# Reading a Minibinder's Interface with a Thioesterase

An arginine, long, flexible and positively charged, stands on a helix near the N-terminus of our target, a thioesterase from Actinomycetota. It belongs to a site built from helices, strands and loops, which we approach with a 76-residue minibinder.

Target sequence: MSETLWDVERLTEATRQSVPMAAQTRVEVVEAERGRVVLRMPLEGNGNHIGTMYAGALFALCEFPGGTLFSTTFDASRYYPIVKGVDISFRKFAGTDITVEASMSEEEAARIAAAADEHGKADYDLVMELKDTGGNVVAISTNRYQMRSHGI

Starting binder sequence: MLTEEEVKEVFEEAKKRVEKIIKELSDDEGGYLPDFLAFNILYALLQKKGDVPFERFMEALKELKEEAREAWRRRR

All structures and binding outcomes here are predicted by computer, and none is measured at the bench. Each candidate makes substitutions in the binder and is compared with the current lead, the best design up to that point.

## R17I, A44S and Q47E

Q: In the binder's first helix, R17 rests against target S77 and H150 and hydrogen-bonds to the S77 backbone. In its second, A44 touches target A76 and S77, while Q47 grazes T4 and W6. What happens with isoleucine, serine and glutamate in their places?

A: The candidate is a better predicted binder and becomes the current lead. I17 lies against target S77, H150 and I152, S44 hydrogen-bonds to the A76 backbone, and E47 reaches M1. Serine may add a polar bond at little cost in space, but the credit cannot be divided.

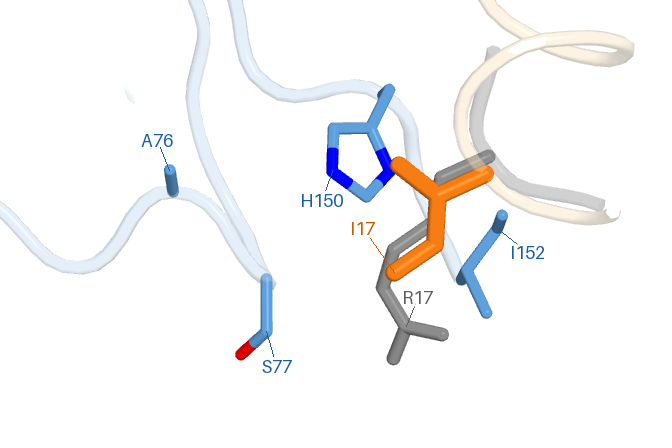
R17I is shown with the old side chain in gray, the new one in orange, and target A76, S77, H150 and I152 in blue. Each close-up shows one of several predicted models, with close polar atoms joined by dashes; the text follows the consensus of the predictions, so the two can differ.

## I21Y and F36E

Q: Binder I21, in the first helix, contacts target Y80 and H150, and loop residue F36 covers target A14, T15, G67 and T68. How do tyrosine and glutamate compare?

A: The pair scores below the current lead. Y21 hydrogen-bonds to the target backbone from A76 through Y79, while E36 touches only S18 and G67. Putting a charge where an aromatic ring sat may cost more than those bonds return.

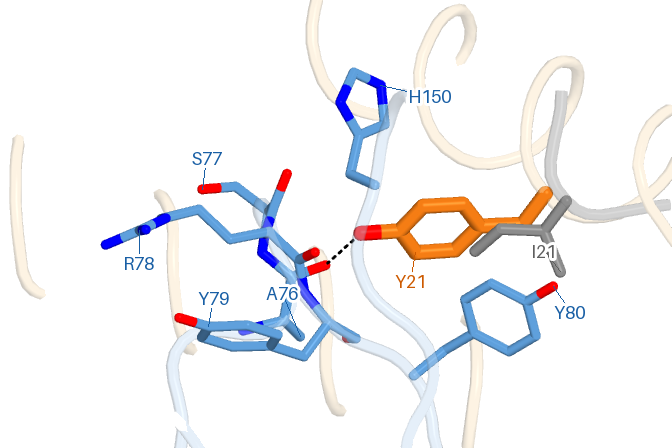
I21Y appears beside target A76 through Y80 and H150.

## E24L

Q: E24, in the binder's first helix, only brushes target Y80, S149 and H150. What does nonpolar leucine do here?

A: It is predicted to be very harmful. L24 settles against target H150, but binder E29 loses its backbone hydrogen bond to target K84, and binder Y32 its packing against V83. The substitution seems to disturb the neighboring loop.

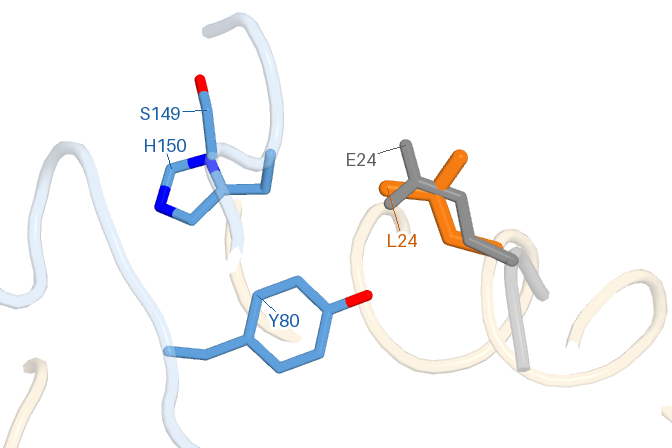
E24L is shown with target Y80, S149 and H150.

## E29H and F54Q

Q: Binder loop residue E29 has a backbone hydrogen bond to target K84 and a salt bridge to R148. F54, in the third helix, leans on target R10 and E13. What follows from histidine and glutamine?

A: This candidate is much less likely to bind, by the model. Q54 hydrogen-bonds to target R10, but H29 hardly reaches the target, the binder shifts, and its Y32 loses backbone pairing with target V83. A loosened loop is a plausible cause.

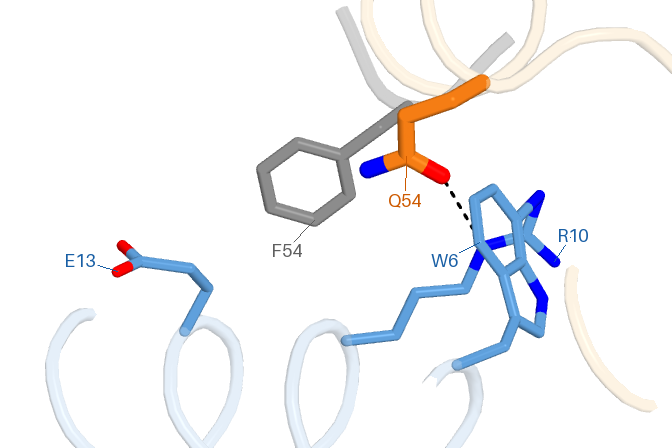
F54Q is drawn with target W6, R10 and E13.

## K16R, P34V and F54N

Q: In the binder, first-helix K16 skims target I152, loop residue P34 sits on target P81, and F54 still meets R10 and E13. How do arginine, valine and asparagine fare?

A: They make a poorer predicted binder. N54 touches target W6 and hydrogen-bonds to R10, but neither R16 nor V34 keeps a lasting contact, and binder E29 loses its bond to K84. Valine may fit the loop badly, though its effect is not isolated.

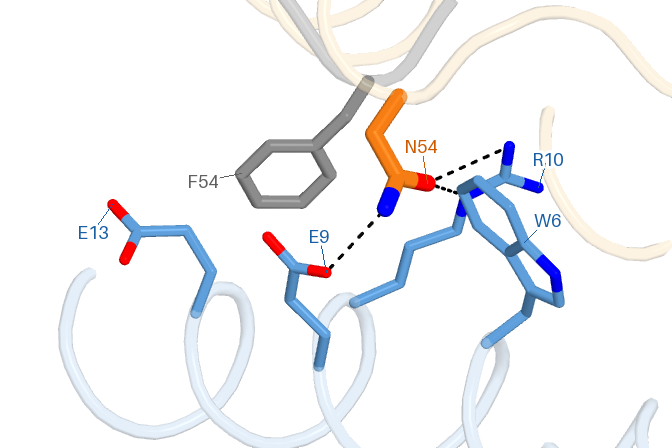
F54N appears with target W6, E9, R10 and E13.

## F54N and M58F

Q: Now pair F54N with a change one helical turn away, where binder M58 touches target E13 and Q17. What if the ring leaves position 54, beside target R10 and E13, and appears at 58?

A: The candidate scores above the current lead, and both substitutions carry forward. N54 hydrogen-bonds to target R10, while F58 spreads across R10, E13, A14 and Q17. The ring probably suits the surface formed by a small alanine and the carbon stems of its polar neighbors, although we see only the pair's joint effect.

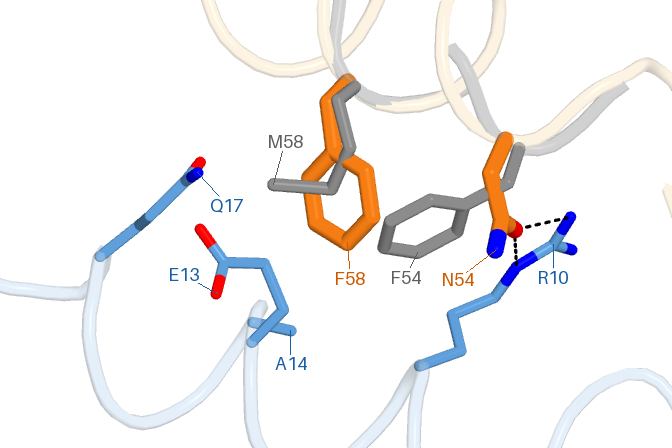
M58F and F54N are shown against target R10, E13, A14 and Q17.

## F39M

Q: F39, in the binder's second helix, presses against target L11 and A14. What comes of exchanging its rigid ring for flexible methionine?

A: The substitution is predicted to be helpful and joins the current lead. M39 keeps target A14 and reaches T68, while binder F36 trades A14 and T68 for V19. A pliable nonpolar chain may fit more easily between these target helices.

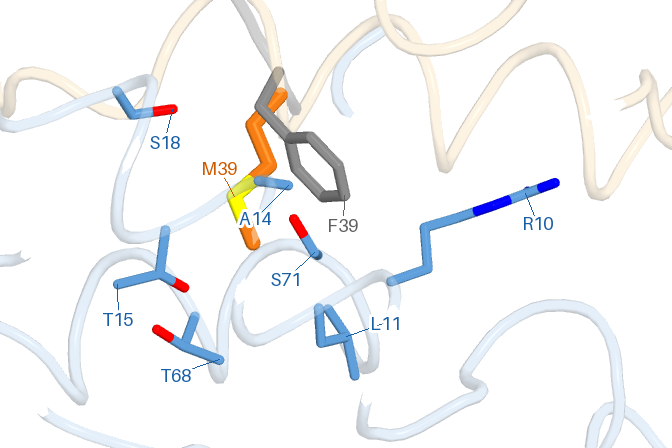
F39M is drawn among target residues including L11, A14, T15 and T68.

## P34D

Q: Binder P34 now lies against target P81 and V83. How does the loop respond to aspartate?

A: The change is predicted to be harmless but brings no clear gain, so proline stays. D34 still touches target P81 and adds a backbone hydrogen bond to it, yet sits near negatively charged target E63. The new bond and the repulsion may roughly cancel.

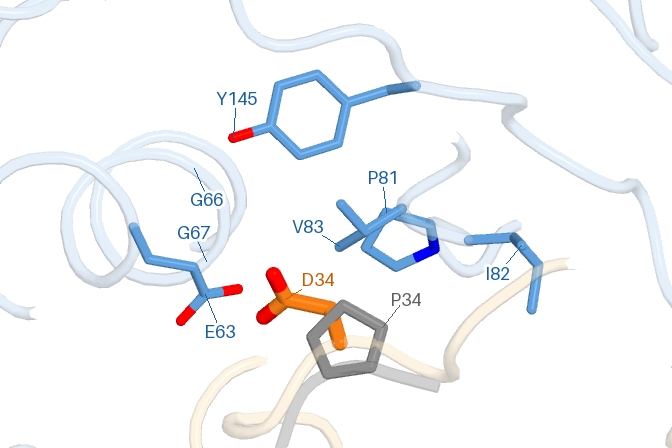
P34D appears with nearby target residues including E63, P81, I82 and V83.

## N40Y, E47K and F58L

Q: In the binder's second helix, N40 touches target F70 and hydrogen-bonds to S71 and the G67 backbone, while E47 contacts target L5 and W6 and forms a salt bridge with R34. Binder F58 spans target R10, E13, A14 and Q17. What about tyrosine, lysine and leucine?

A: The result is a far poorer predicted binder. Y40 meets target F70, S71, A76 and P81 without the hydrogen bonds, K47 brings positive charge near R34, and L58 retains only E13. Lost bonds, repulsion and reduced coverage could all contribute.

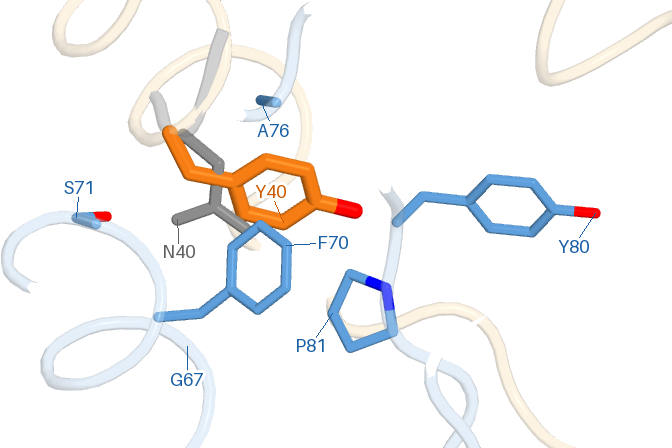
N40Y is shown with target G67, F70, S71, A76, Y80 and P81.

## Y32K and Y43V

Q: Binder loop residue Y32 rests on target V83 and pairs with its backbone. Y43, in the second helix, reaches target L5, W6, R10, L11 and S71. What do lysine and valine make of these positions?

A: The candidate is less likely to bind, by the model. K32 preserves the V83 contacts and adds a salt bridge to target E63, but V43 keeps only S71. Losing the ring's reach at 43 is the likelier explanation.

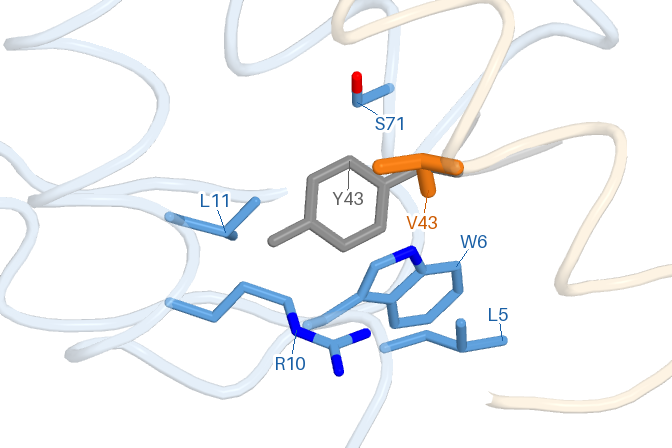
Y43V is drawn with target L5, W6, R10, L11 and S71.

## I17T, I41M and F58K

Q: Take one residue from each binder helix: I17 touches target S77, I41 touches A76, and F58 covers R10, E13, A14 and Q17. Where do threonine, methionine and lysine leave us?

A: The candidate scores far below the current lead. M41 contacts target A76 and S77, but T17 and K58 scarcely meet the target. Uncovering the helix opposite position 58 probably matters, though the other substitutions may share the blame.

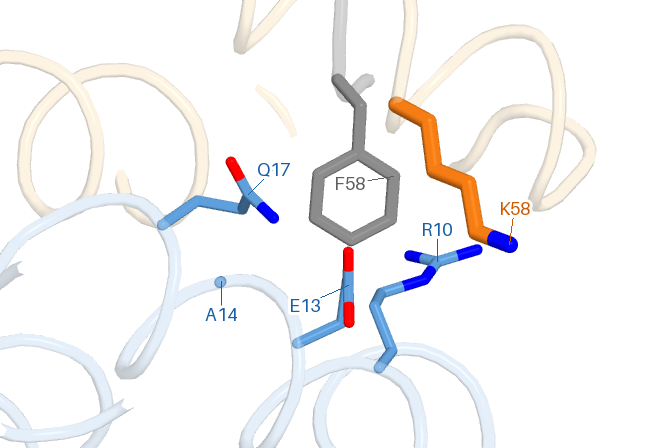
F58K appears beside target R10, E13, A14 and Q17.

## L25F, L33Q and N54S

Q: In the binder's loop, L25 contacts target Y80, and L33 contacts Y80 and I82. Third-helix N54 hydrogen-bonds to target R10. What is the effect of phenylalanine, glutamine and serine?

A: The candidate scores about level with the current lead, which we keep. F25 stays on target Y80 and S54 still bonds to R10, while Q33 only grazes I82. The preserved roles may explain the tie, but the contacts do not show why losing the leucine's packing appears to cost so little.

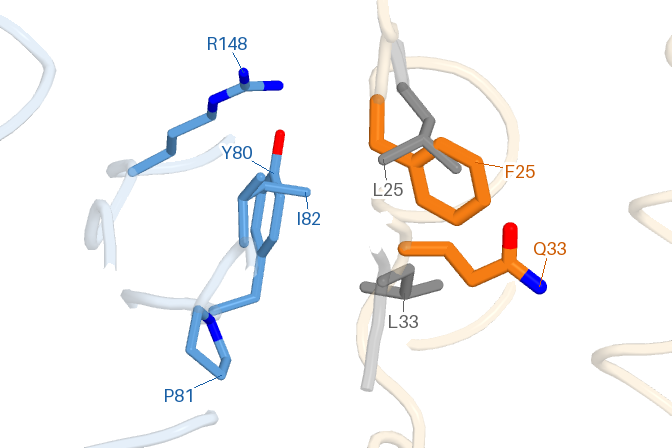
L25F and L33Q are shown with target Y80, P81, I82 and R148.

## D51M and P53D

Q: In the loop before the binder's third helix, D51 forms a salt bridge with target R10, which P53 just brushes. What happens with methionine at 51 and aspartate at 53?

A: The pair is predicted to be harmful. M51 lies against target T4 and L5, and D53 makes little contact with R10. The relocated charge apparently cannot replace the salt bridge, and removing proline may also loosen the loop.

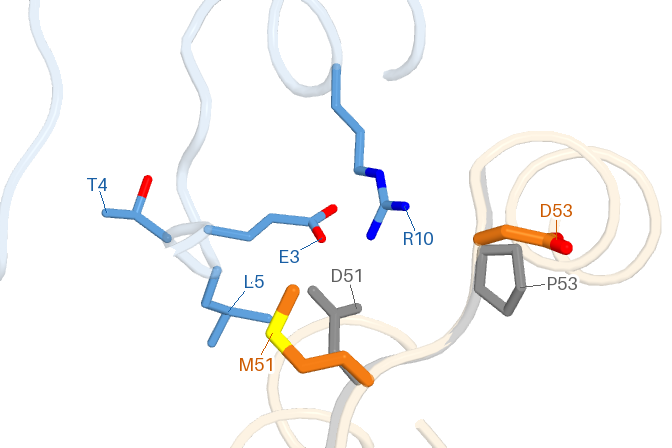
D51M and P53D are drawn with target E3, T4, L5 and R10.

## Y32G and F36V

Q: Binder Y32 holds target V83 through packing and a backbone bond, while F36 nestles among target T15, S18, V19, F64 and G67. What if these loop residues shrink to glycine and valine?

A: We get a poorer predicted binder. G32 keeps the backbone bond, V36 reaches only target S18 and G67, and binder L33 leaves target Y80 and I82. Less buried surface and a floppier loop are both reasonable explanations.

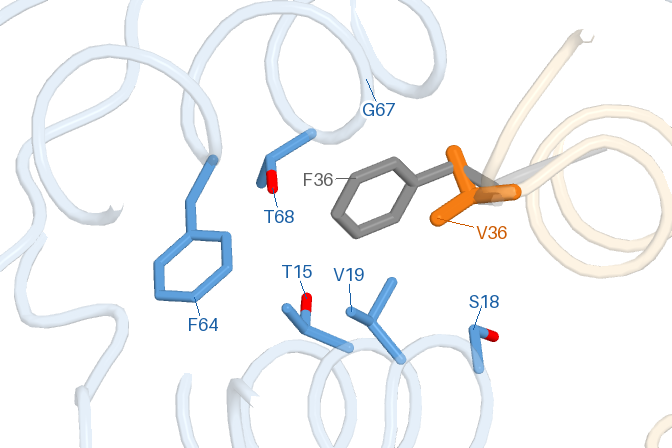
F36V appears among target T15, S18, V19, F64, G67 and T68.

## N40Y

Q: Return to binder N40, which touches target F70 and hydrogen-bonds to G67 and S71. What does tyrosine do on its own?

A: It scores below the current lead. Y40 contacts target F70, A76 and P81 but makes neither hydrogen bond, suggesting that extra bulk does not repay the loss of a well-placed amide. The drop is smaller than with E47K and F58L included, so one or both probably added harm there.

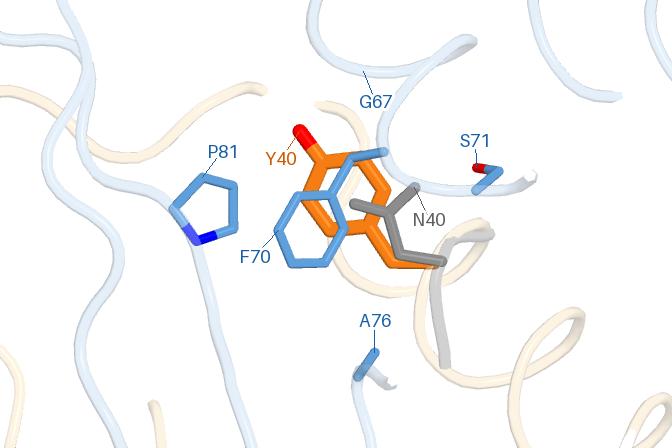
N40Y is drawn beside target G67, F70, S71, A76 and P81.

## F57L and K65E

Q: In the binder's third helix, F57 rests on target R10 and A14, and K65 hydrogen-bonds to the backbone of target Q17. How do leucine and a reversed charge perform?

A: Together they are predicted to be very harmful. L57 keeps target R10 but loses A14, while E65 touches and hydrogen-bonds to S18. Binder L33 also loses target Y80 and I82, so the disturbance may spread beyond this helix. Either substitution could be responsible.

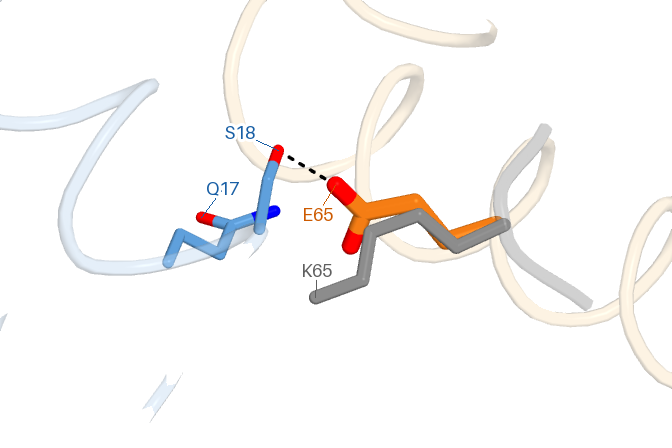
K65E is shown with target Q17 and S18.

## F57D

Q: Binder F57 lies against target A14 and positively charged R10. What does a negatively charged aspartate do in its place?

A: The candidate is far less likely to bind, by the model. D57 finds no stable target contact, and binder E24, L25 and S26 lose contacts farther away. This position seems to need nonpolar bulk, and a nearby opposite charge does not guarantee a salt bridge.

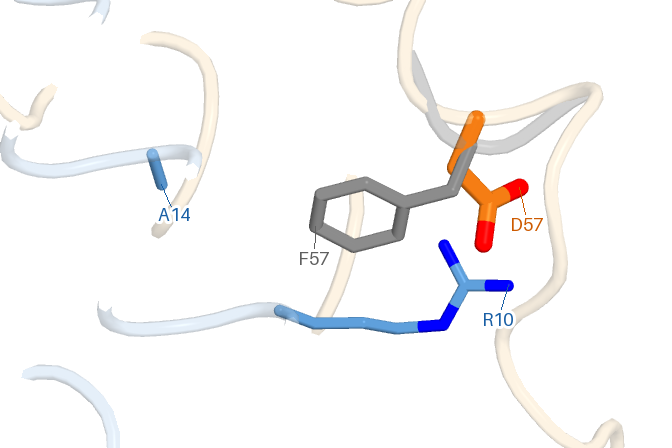
F57D appears with target R10 and A14.

## K20R

Q: K20, in the binder's first helix, leans on target H150. What changes when arginine carries the positive charge?

A: The candidate is about as likely to bind, by the model, and lysine stays. R20 hydrogen-bonds to target H150 and touches G151, perhaps exchanging one modest interaction for another of similar worth.

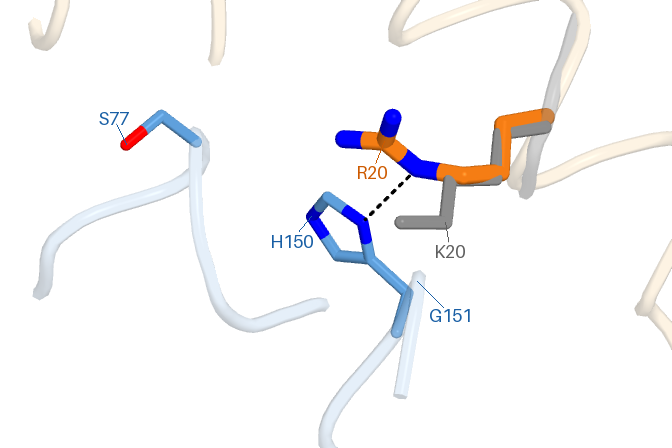
K20R is drawn with target S77, H150 and G151.

## The design with R17I, F39M, A44S, Q47E, F54N and M58F

The best design overall is the lead established by F39M, which carries these six substitutions. It is a far better predicted binder than the starting design, and its interface is modelled with confidence.

Final binder sequence: MLTEEEVKEVFEEAKKIVEKIIKELSDDEGGYLPDFLAMNILYSLLEKKGDVPNERFFEALKELKEEAREAWRRRR

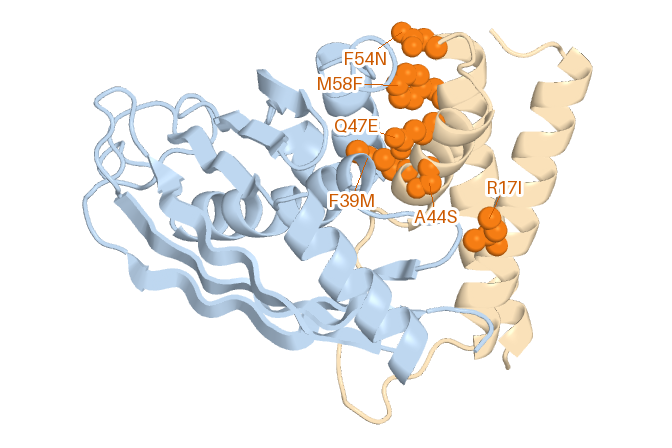
The whole final complex shows the target in pale blue and the binder in pale orange, with side chains that differ from the start as orange spheres.

## What this target wants from a binder

Along the target helix from R10 to Q17, the predictions favor aromatic rings at binder positions 57 and 58, with polar partners for R10 alongside: aspartate at 51 and a small hydrogen-bonding residue at 54. In the binder's second helix, they favor flexible methionine at 39, asparagine at 40 for target G67 and S71, a broad ring at 43, serine at 44, and an acid at 47 near target R34.

In the binder's first helix and long loop, the favored design has isoleucines at 17 and 21, glutamates at 24 and 29, and phenylalanine at 36, with backbone bonds to target V83 and K84 intact. The preferences at 24, 39, 40 and 57 rest on single substitutions, while the others are inferred from combinations.

The predictions argue against putting charges in place of the rings at binder 36, 57 and 58, shrinking side chains that cover broad surfaces, or accepting a new local contact that unsettles the loop along the target's strand.